# Reviewing a minibinder for an SGNH hydrolase-type esterase

The binder covers an exposed strand edge on the target and the helices on either side of it, a largely nonpolar surface with charged residues around its rim. The target is an SGNH hydrolase-type esterase domain-containing protein from Petrolisthes cinctipes, possibly a single domain of it.

Target sequence: MYMVDELKRCNRAAVIGILPRLGASSHALSKAIGVNERLEDMCTPLGVRFVDPYNVFYGRADLYLPDGVHLNKRGKEVFGDMVNQVLYLMCR

Starting binder, 86 residues: LSKEKFEKYLELLLEEDEGDEEIIEGDEALSPEARARVERMIEIIKKVLPGIRPRKIIAVEGIVFVKFQTEDGNPIIVILVFEPPQ

This is the structural model for those sequences.
Amino acid sequence: MYMVDELKRCNRAAVIGILPRLGASSHALSKAIGVNERLEDMCTPLGVRFVDPYNVFYGRADLYLPDGVHLNKRGKEVFGDMVNQVLYLMCR
Amino acid sequence: LSKEKFEKYLELLLEEDEGDEEIIEGDEALSPEARARVERMIEIIKKVLPGIRPRKIIAVEGIVFVKFQTEDGNPIIVILVFEPPQ
């Protein structure tokens, strides 16, 4: 608590990339990967943390609603756990 | 940041944004310094991903979440921490 006050402020930032969609065409998948790559390339020189959700969500049909785009309840819990871990690492 | 608030804000970030451009502030107003940094981040991201749209800004307990949406409807979430939550 007091150490935080002495730092005055934290200039930490993180970017969470786009989630993979279930059943995406090869074109749509390639486009999404390209966006995440551009975001990662942006983050590195700025000292900003980039989080790619691909490894967490790829192929996990159990985390998506039937449309393959929106997360179900379990998927939202997994996403929240990921965000919480990012916040923990940023504020360490 | 309580678990209940965290879950509330996650739901807002994951909520479908439709139609109109909109920036929604959360429980707290941004300080002038925090707003300047958020605006700078928005500017940088717009240069990297032309056509991206800022949709939501949620400020709570020293944390700012900024939600963007790509032209394809994919959300991108940026987290800025000005004061650690604990």

The binder's fourth strand pairs with the target's strand from Arg12 to Ile16, while its first and second helices lie against target helices. All structures and binding effects here are computed, and however plausible, none has been measured. Each mutant is built on the running best and compared with it.

## p.Val81Thr + p.Pro85Thr

Binder Val81 pairs its backbone with target Arg12 and rests against Met90 and Cys91; binder Pro85 has no lasting contact. Predicted binding is essentially unchanged, so the starting design stays. Thr81 keeps the pairing and trades the packing for hydrogen bonds to the backbone of target Cys10 and Arg12, perhaps an even exchange. Thr85 remains free.

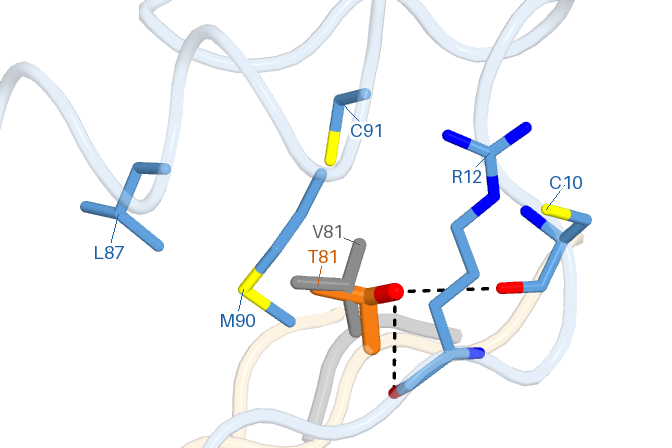
Binder p.Val81Thr near target Cys10, Arg12, Met90 and Cys91, with the old side chain gray, the new one orange and target residues blue. Dashes in these pictures mark polar contacts in a single prediction; the text counts only contacts that most of the models share.

## p.Met41Gly + p.Ile79Asp

Binder Met41 only grazes target Ala13 and Val48, whereas Ile79 pairs with target Ala14 and packs against Met90. The mutant suffers a large predicted loss and is dropped. Gly41 loses touch with the target, and Asp79 keeps its pairing but contacts Leu87 instead of Met90. A carboxylate among nonpolar side chains is probably costly, though glycine may also weaken the second helix.

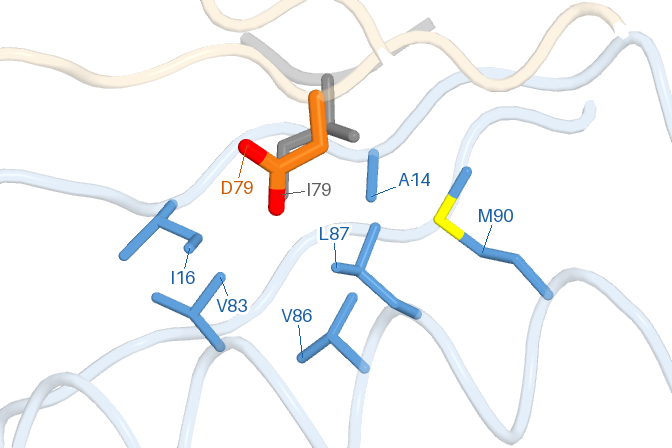
Binder p.Ile79Asp among target Ala14, Ile16, Leu87 and Met90.

## p.Met41Val + p.Val48Thr

Binder Met41 lies at the fringe of the interface, and Val48, in the same helix, leans on target Arg38 and Met42. The prediction hardly moves, and neither mutation is kept. Val41 makes no lasting contact, and binder Ile44 leaves target Leu46. Thr48 retains both partners, likely because it is shaped like valine.

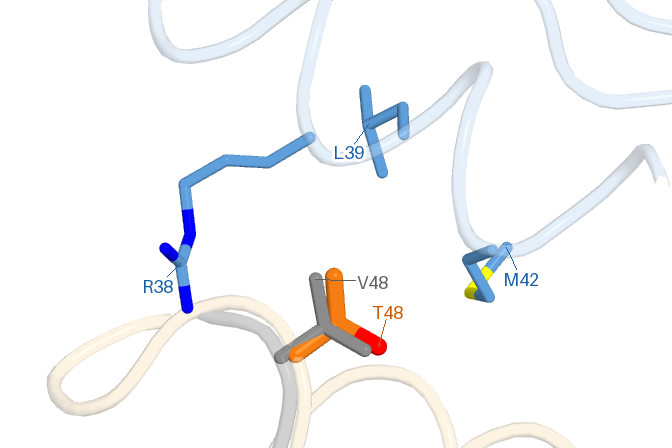
Binder p.Val48Thr beside target Arg38, Leu39 and Met42.

## p.Asn74Glu + p.Ile77Phe

In the binder's fourth strand, Asn74 touches target Ile18 and hydrogen-bonds to Arg21, while Ile77 pairs with Ile16 and packs against Phe79. There is no clear predicted gain or loss, and the running best stands. Glu74 forms a salt bridge with Arg21, and Phe77 preserves the isoleucine's contacts. Any benefit may be offset as binder Asp72 loses its backbone hydrogen bond to Arg21 and Val78 leaves target Val15.

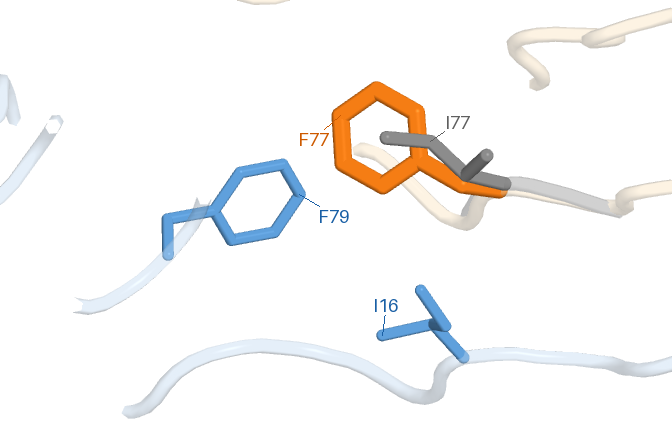
Binder p.Ile77Phe next to target Ile16 and Phe79.

## p.Gly73Leu + p.Leu80Asp

Binder Gly73 just brushes target Arg21, and Leu80 covers target Ala13. A predicted loss follows, and the pair is discarded. Leu73 adds no real contact, while Asp80 only skims Arg12 and Ala13. The lost nonpolar cover is a likely cause, although replacing a flexible glycine could also strain the binder.

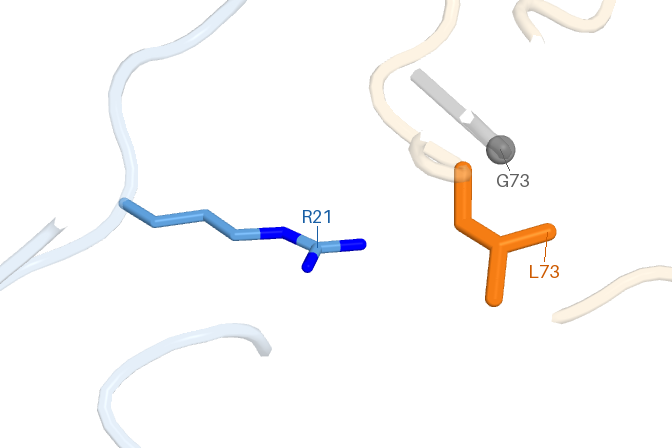
Binder p.Gly73Leu near target Arg21.

## p.Arg37Gly + p.Glu83Arg

Binder Arg37, in the second helix, touches and hydrogen-bonds to target Asn11; Glu83, in the tail, scarcely reaches target Cys10. Predicted binding holds level, and the mutant is not adopted. Gly37 gives up Asn11, and Arg83 sits near the like-charged target Arg9. Both sites are probably too peripheral to matter much.

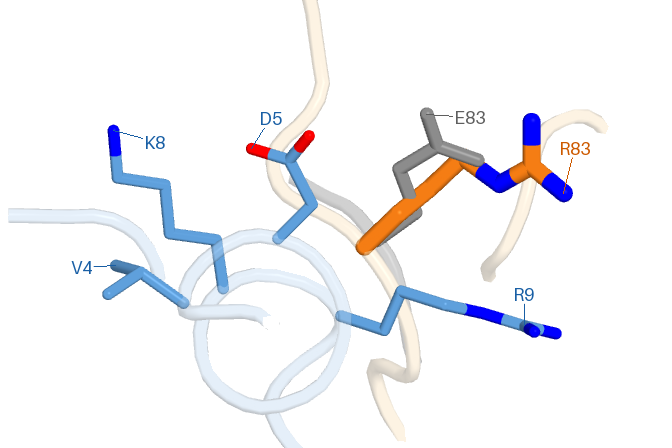
Binder p.Glu83Arg near target Asp5, Lys8 and Arg9.

## p.Phe6Leu + p.Asn74Asp

From the binder's first helix, Phe6 spreads over target Gly80, Val83, Asn84 and Leu87. Binder Asn74 meets target Ile18 and hydrogen-bonds to Arg21. This mutant brings a predicted gain and becomes the running best. Leu6 makes a smaller footprint, on Asn84 and Leu87, while Asp74 keeps Ile18 and forms a salt bridge with Arg21. Glutamate made that bridge without a gain, so aspartate's shorter reach or leucine's fit may matter; neither mutation is tested alone.

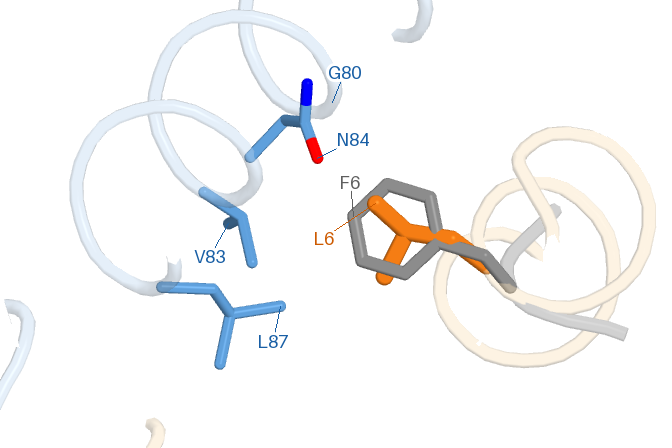
Binder p.Phe6Leu against target Gly80, Val83, Asn84 and Leu87.

## p.Leu10Ser + p.Leu80Glu

Binder Leu10 lies across target Phe79, Gly80 and Val83, and Leu80 covers target Ala13. The result is a predicted loss, so both leucines stay. Ser10 reaches only Phe79, and Glu80 makes glancing contact with Arg12 and Ala13. Each mutation removes nonpolar packing, and either could be responsible. Like Asp80, Glu80 forms no salt bridge with the nearby arginine.

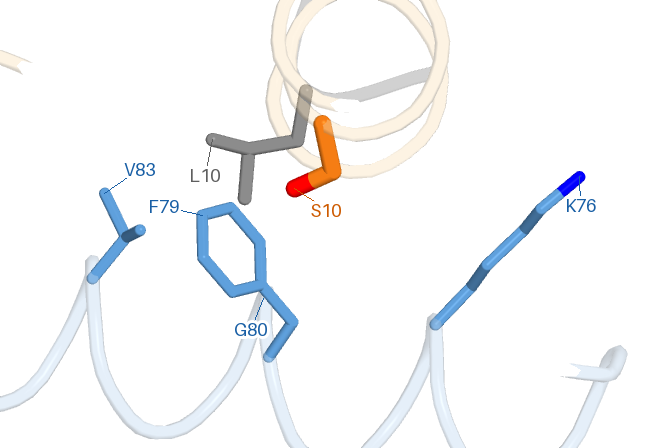
Binder p.Leu10Ser facing target Lys76, Phe79, Gly80 and Val83.

## p.Ile45Lys + p.Pro85Arg

Binder Ile45, in the second helix, rests on target Met42, and in the running best Pro85 touches target Cys91. The pair is set aside after a predicted loss. Lys45 reaches target Val15, Leu39 and Met42, Arg85 loses contact, and binder Ile77 leaves target Phe79. Although lysine touches more of the target, it likely pays for bringing a charge into a hydrophobic patch.

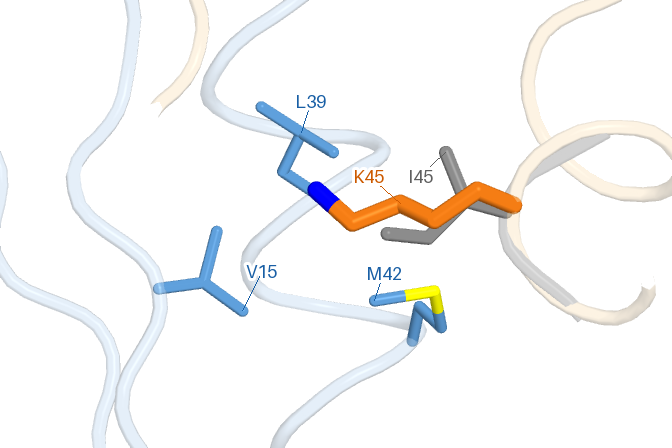
Binder p.Ile45Lys among target Val15, Leu39 and Met42.

## p.Glu11Ser + p.Glu16Asp

Binder Glu11, in the first helix, forms a salt bridge with target Lys76, and Glu16, in the following loop, hydrogen-bonds to target His70. Together the mutations give a predicted gain, and both join the running best. Ser11 hydrogen-bonds to Lys76, Asp16 both bonds to and packs against His70, and binder Ile79 picks up target Ile16. Shorter side chains may hold these partners at less cost in flexibility, but the individual contributions are unresolved.

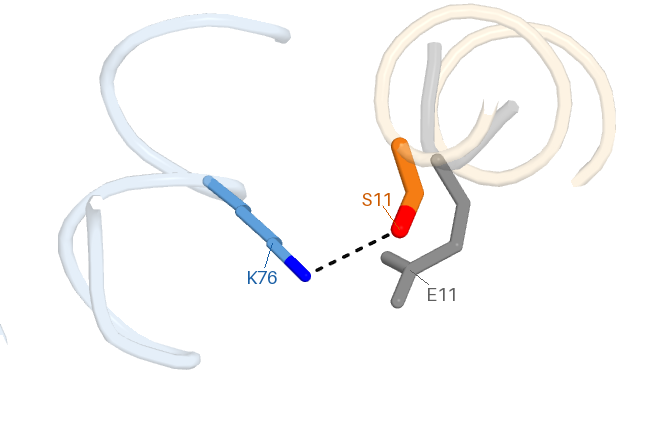
Binder p.Glu11Ser beside target Lys76.

## p.Leu6Tyr + p.Ile76Asn

Binder Leu6 now sits on target Val83, Asn84 and Leu87, and Ile76, in the fourth strand, packs against target Ile18 and Leu39. The predicted loss is large, and the mutant is rejected. Tyr6 keeps its neighbors and adds hydrogen bonding to Asn84, but Asn76 only brushes its surroundings. The binder shifts, breaking the links from its Lys3 and Ser11 to target Asp81 and Lys76. Lost hydrophobic packing at position 76 seems the likelier cause, though tyrosine's bulk may contribute.

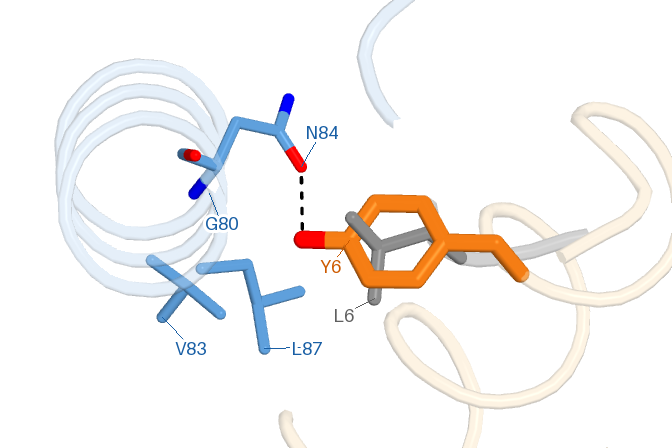
Binder p.Leu6Tyr near target Val83, Asn84 and Leu87, with the old binder laid onto the new pose.

## p.Glu21Ile + p.Val64Ala

Neither binder Glu21, in a loop, nor Val64, in the third strand, stays in touch with the target. The predicted effect is negligible, and the running best is retained. Both replacements also stay clear of the target, which probably explains the indifference.

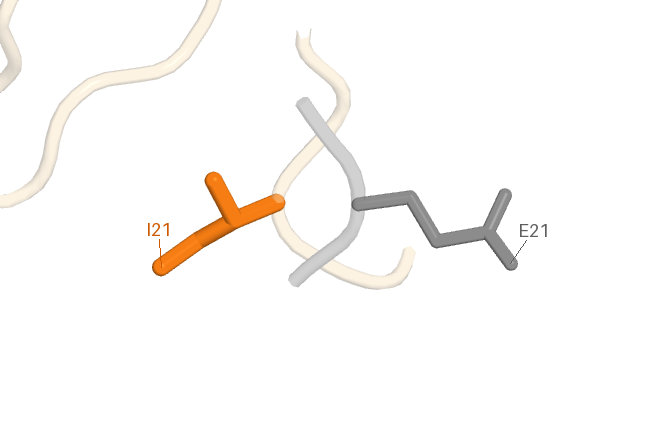
Binder p.Glu21Ile, with no target residue close enough to draw.

## p.Leu14Glu + p.Asp74His

Binder Leu14, in the first helix, packs against target Phe79, while Asp74 touches target Ile18 and forms the Arg21 salt bridge. A large predicted loss rules the mutant out. Glu14 abandons Phe79 for target Lys76, which loses its hydrogen bond to binder Ser11. His74 still hydrogen-bonds to Arg21, without the charge pairing. Since the starting design also lacks that pairing, uncovering Phe79 may be the greater cost.

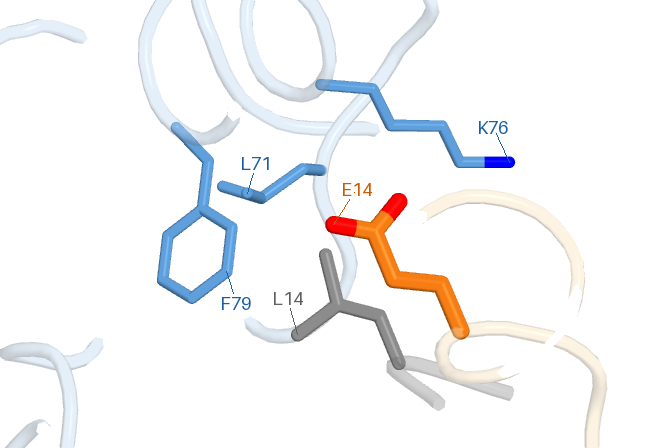
Binder p.Leu14Glu near target Leu71, Lys76 and Phe79.

## p.Ile79Gln + p.Val81Phe

Binder Ile79 packs against target Ile16 and Met90, and Val81 against Met90 and Cys91; both pair with the target strand. This combination is dropped with a large predicted loss. The backbone pairing survives and Phe81 keeps valine's partners, but Gln79 loses its packing. As with aspartate, a polar group probably suits this site poorly, though crowding by Phe81 cannot be excluded.

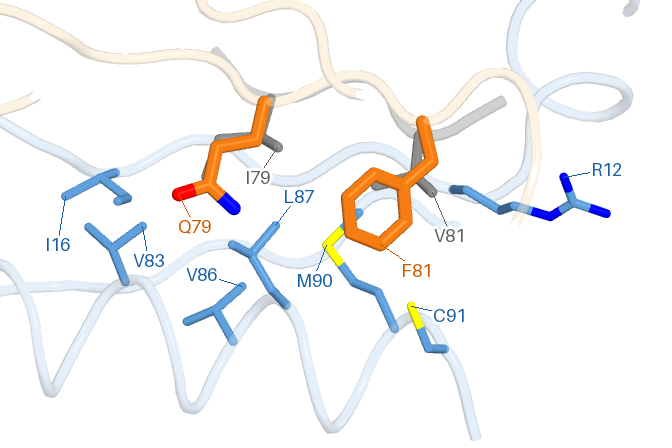
Binder p.Ile79Gln + p.Val81Phe near target Arg12, Ile16, Met90 and Cys91.

## p.Asp17Ser + p.Pro54Ala

Binder Asp17, in a loop, and Pro54, in the second strand, have no persistent partners on the target. Predicted binding stays about where it was, and neither mutation is carried forward. Ser17 and Ala54 find no partners either, so these positions appear to lie outside the interface.

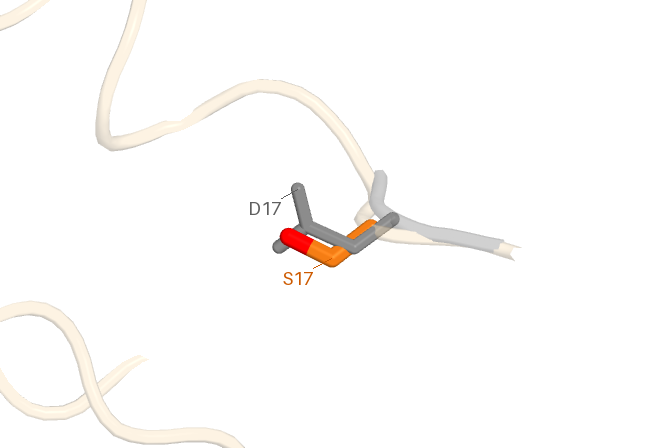
Binder p.Asp17Ser, with no target residue near enough to show.

## p.Leu1Ala + p.Ile79Leu

Binder Leu1 grazes target Leu87, and Ile79 pairs with target Ala14 while packing against Ile16 and Met90. The prediction is a near tie, leaving the running best in place. Ala1 makes no lasting contact, and Leu79 keeps the pairing and packs against Ala14, Leu87 and Met90. Set beside aspartate and glutamine, this suggests that hydrophobicity matters more here than exact shape.

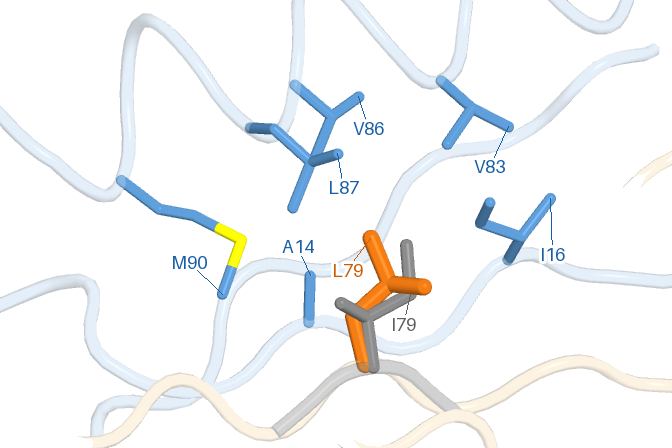
Binder p.Ile79Leu among target Ala14, Ile16, Leu87 and Met90.

## The resulting design

The best design overall carries p.Phe6Leu + p.Glu11Ser + p.Glu16Asp + p.Asn74Asp. It shows a predicted gain over the start, and its interface is modelled with confidence.

Final sequence: LSKEKLEKYLSLLLEDDEGDEEIIEGDEALSPEARARVERMIEIIKKVLPGIRPRKIIAVEGIVFVKFQTEDGDPIIVILVFEPPQ

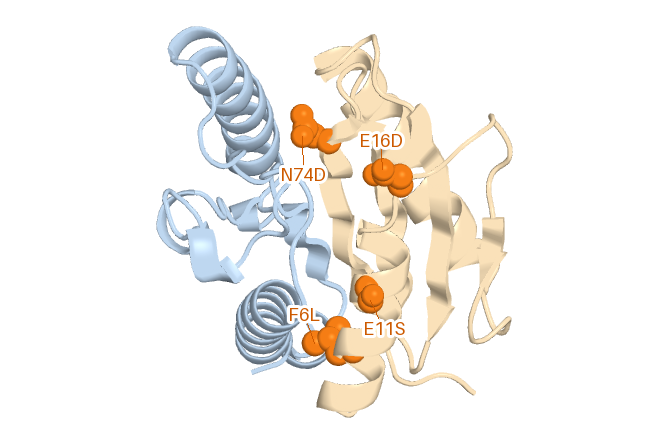
The whole final complex, with the target pale blue, the binder pale orange and side chains that differ from the start as orange spheres.

## What this target wants

The predictions favor a paired strand surrounded by nonpolar packing. Binder Ile77, Ile79 and Val81 make backbone hydrogen bonds with target Ile16, Ala14 and Arg12. Position 79 does best with isoleucine or leucine, while Ile76 and Leu80 cover target Ile18, Leu39 and Ala13. On one flank, binder Leu6, Leu10 and Leu14 cover the target helix from Phe79 to Leu87. On the other, Ile44, Ile45, Val48 and Leu49 cover the helix from Val35 to Leu46.

At the rim, the predictions favor short polar side chains: binder Asp74 for target Arg21, Ser11 for Lys76 and Asp16 for His70. Threonine appears acceptable at binder positions 48 and 81.

Avoid charged or polar replacements at binder positions 10, 14, 45, 76, 79 and 80. Every mutant carrying one shows a predicted loss, even where backbone pairing survives or contacts are added, although each also carries a second mutation that may share the blame.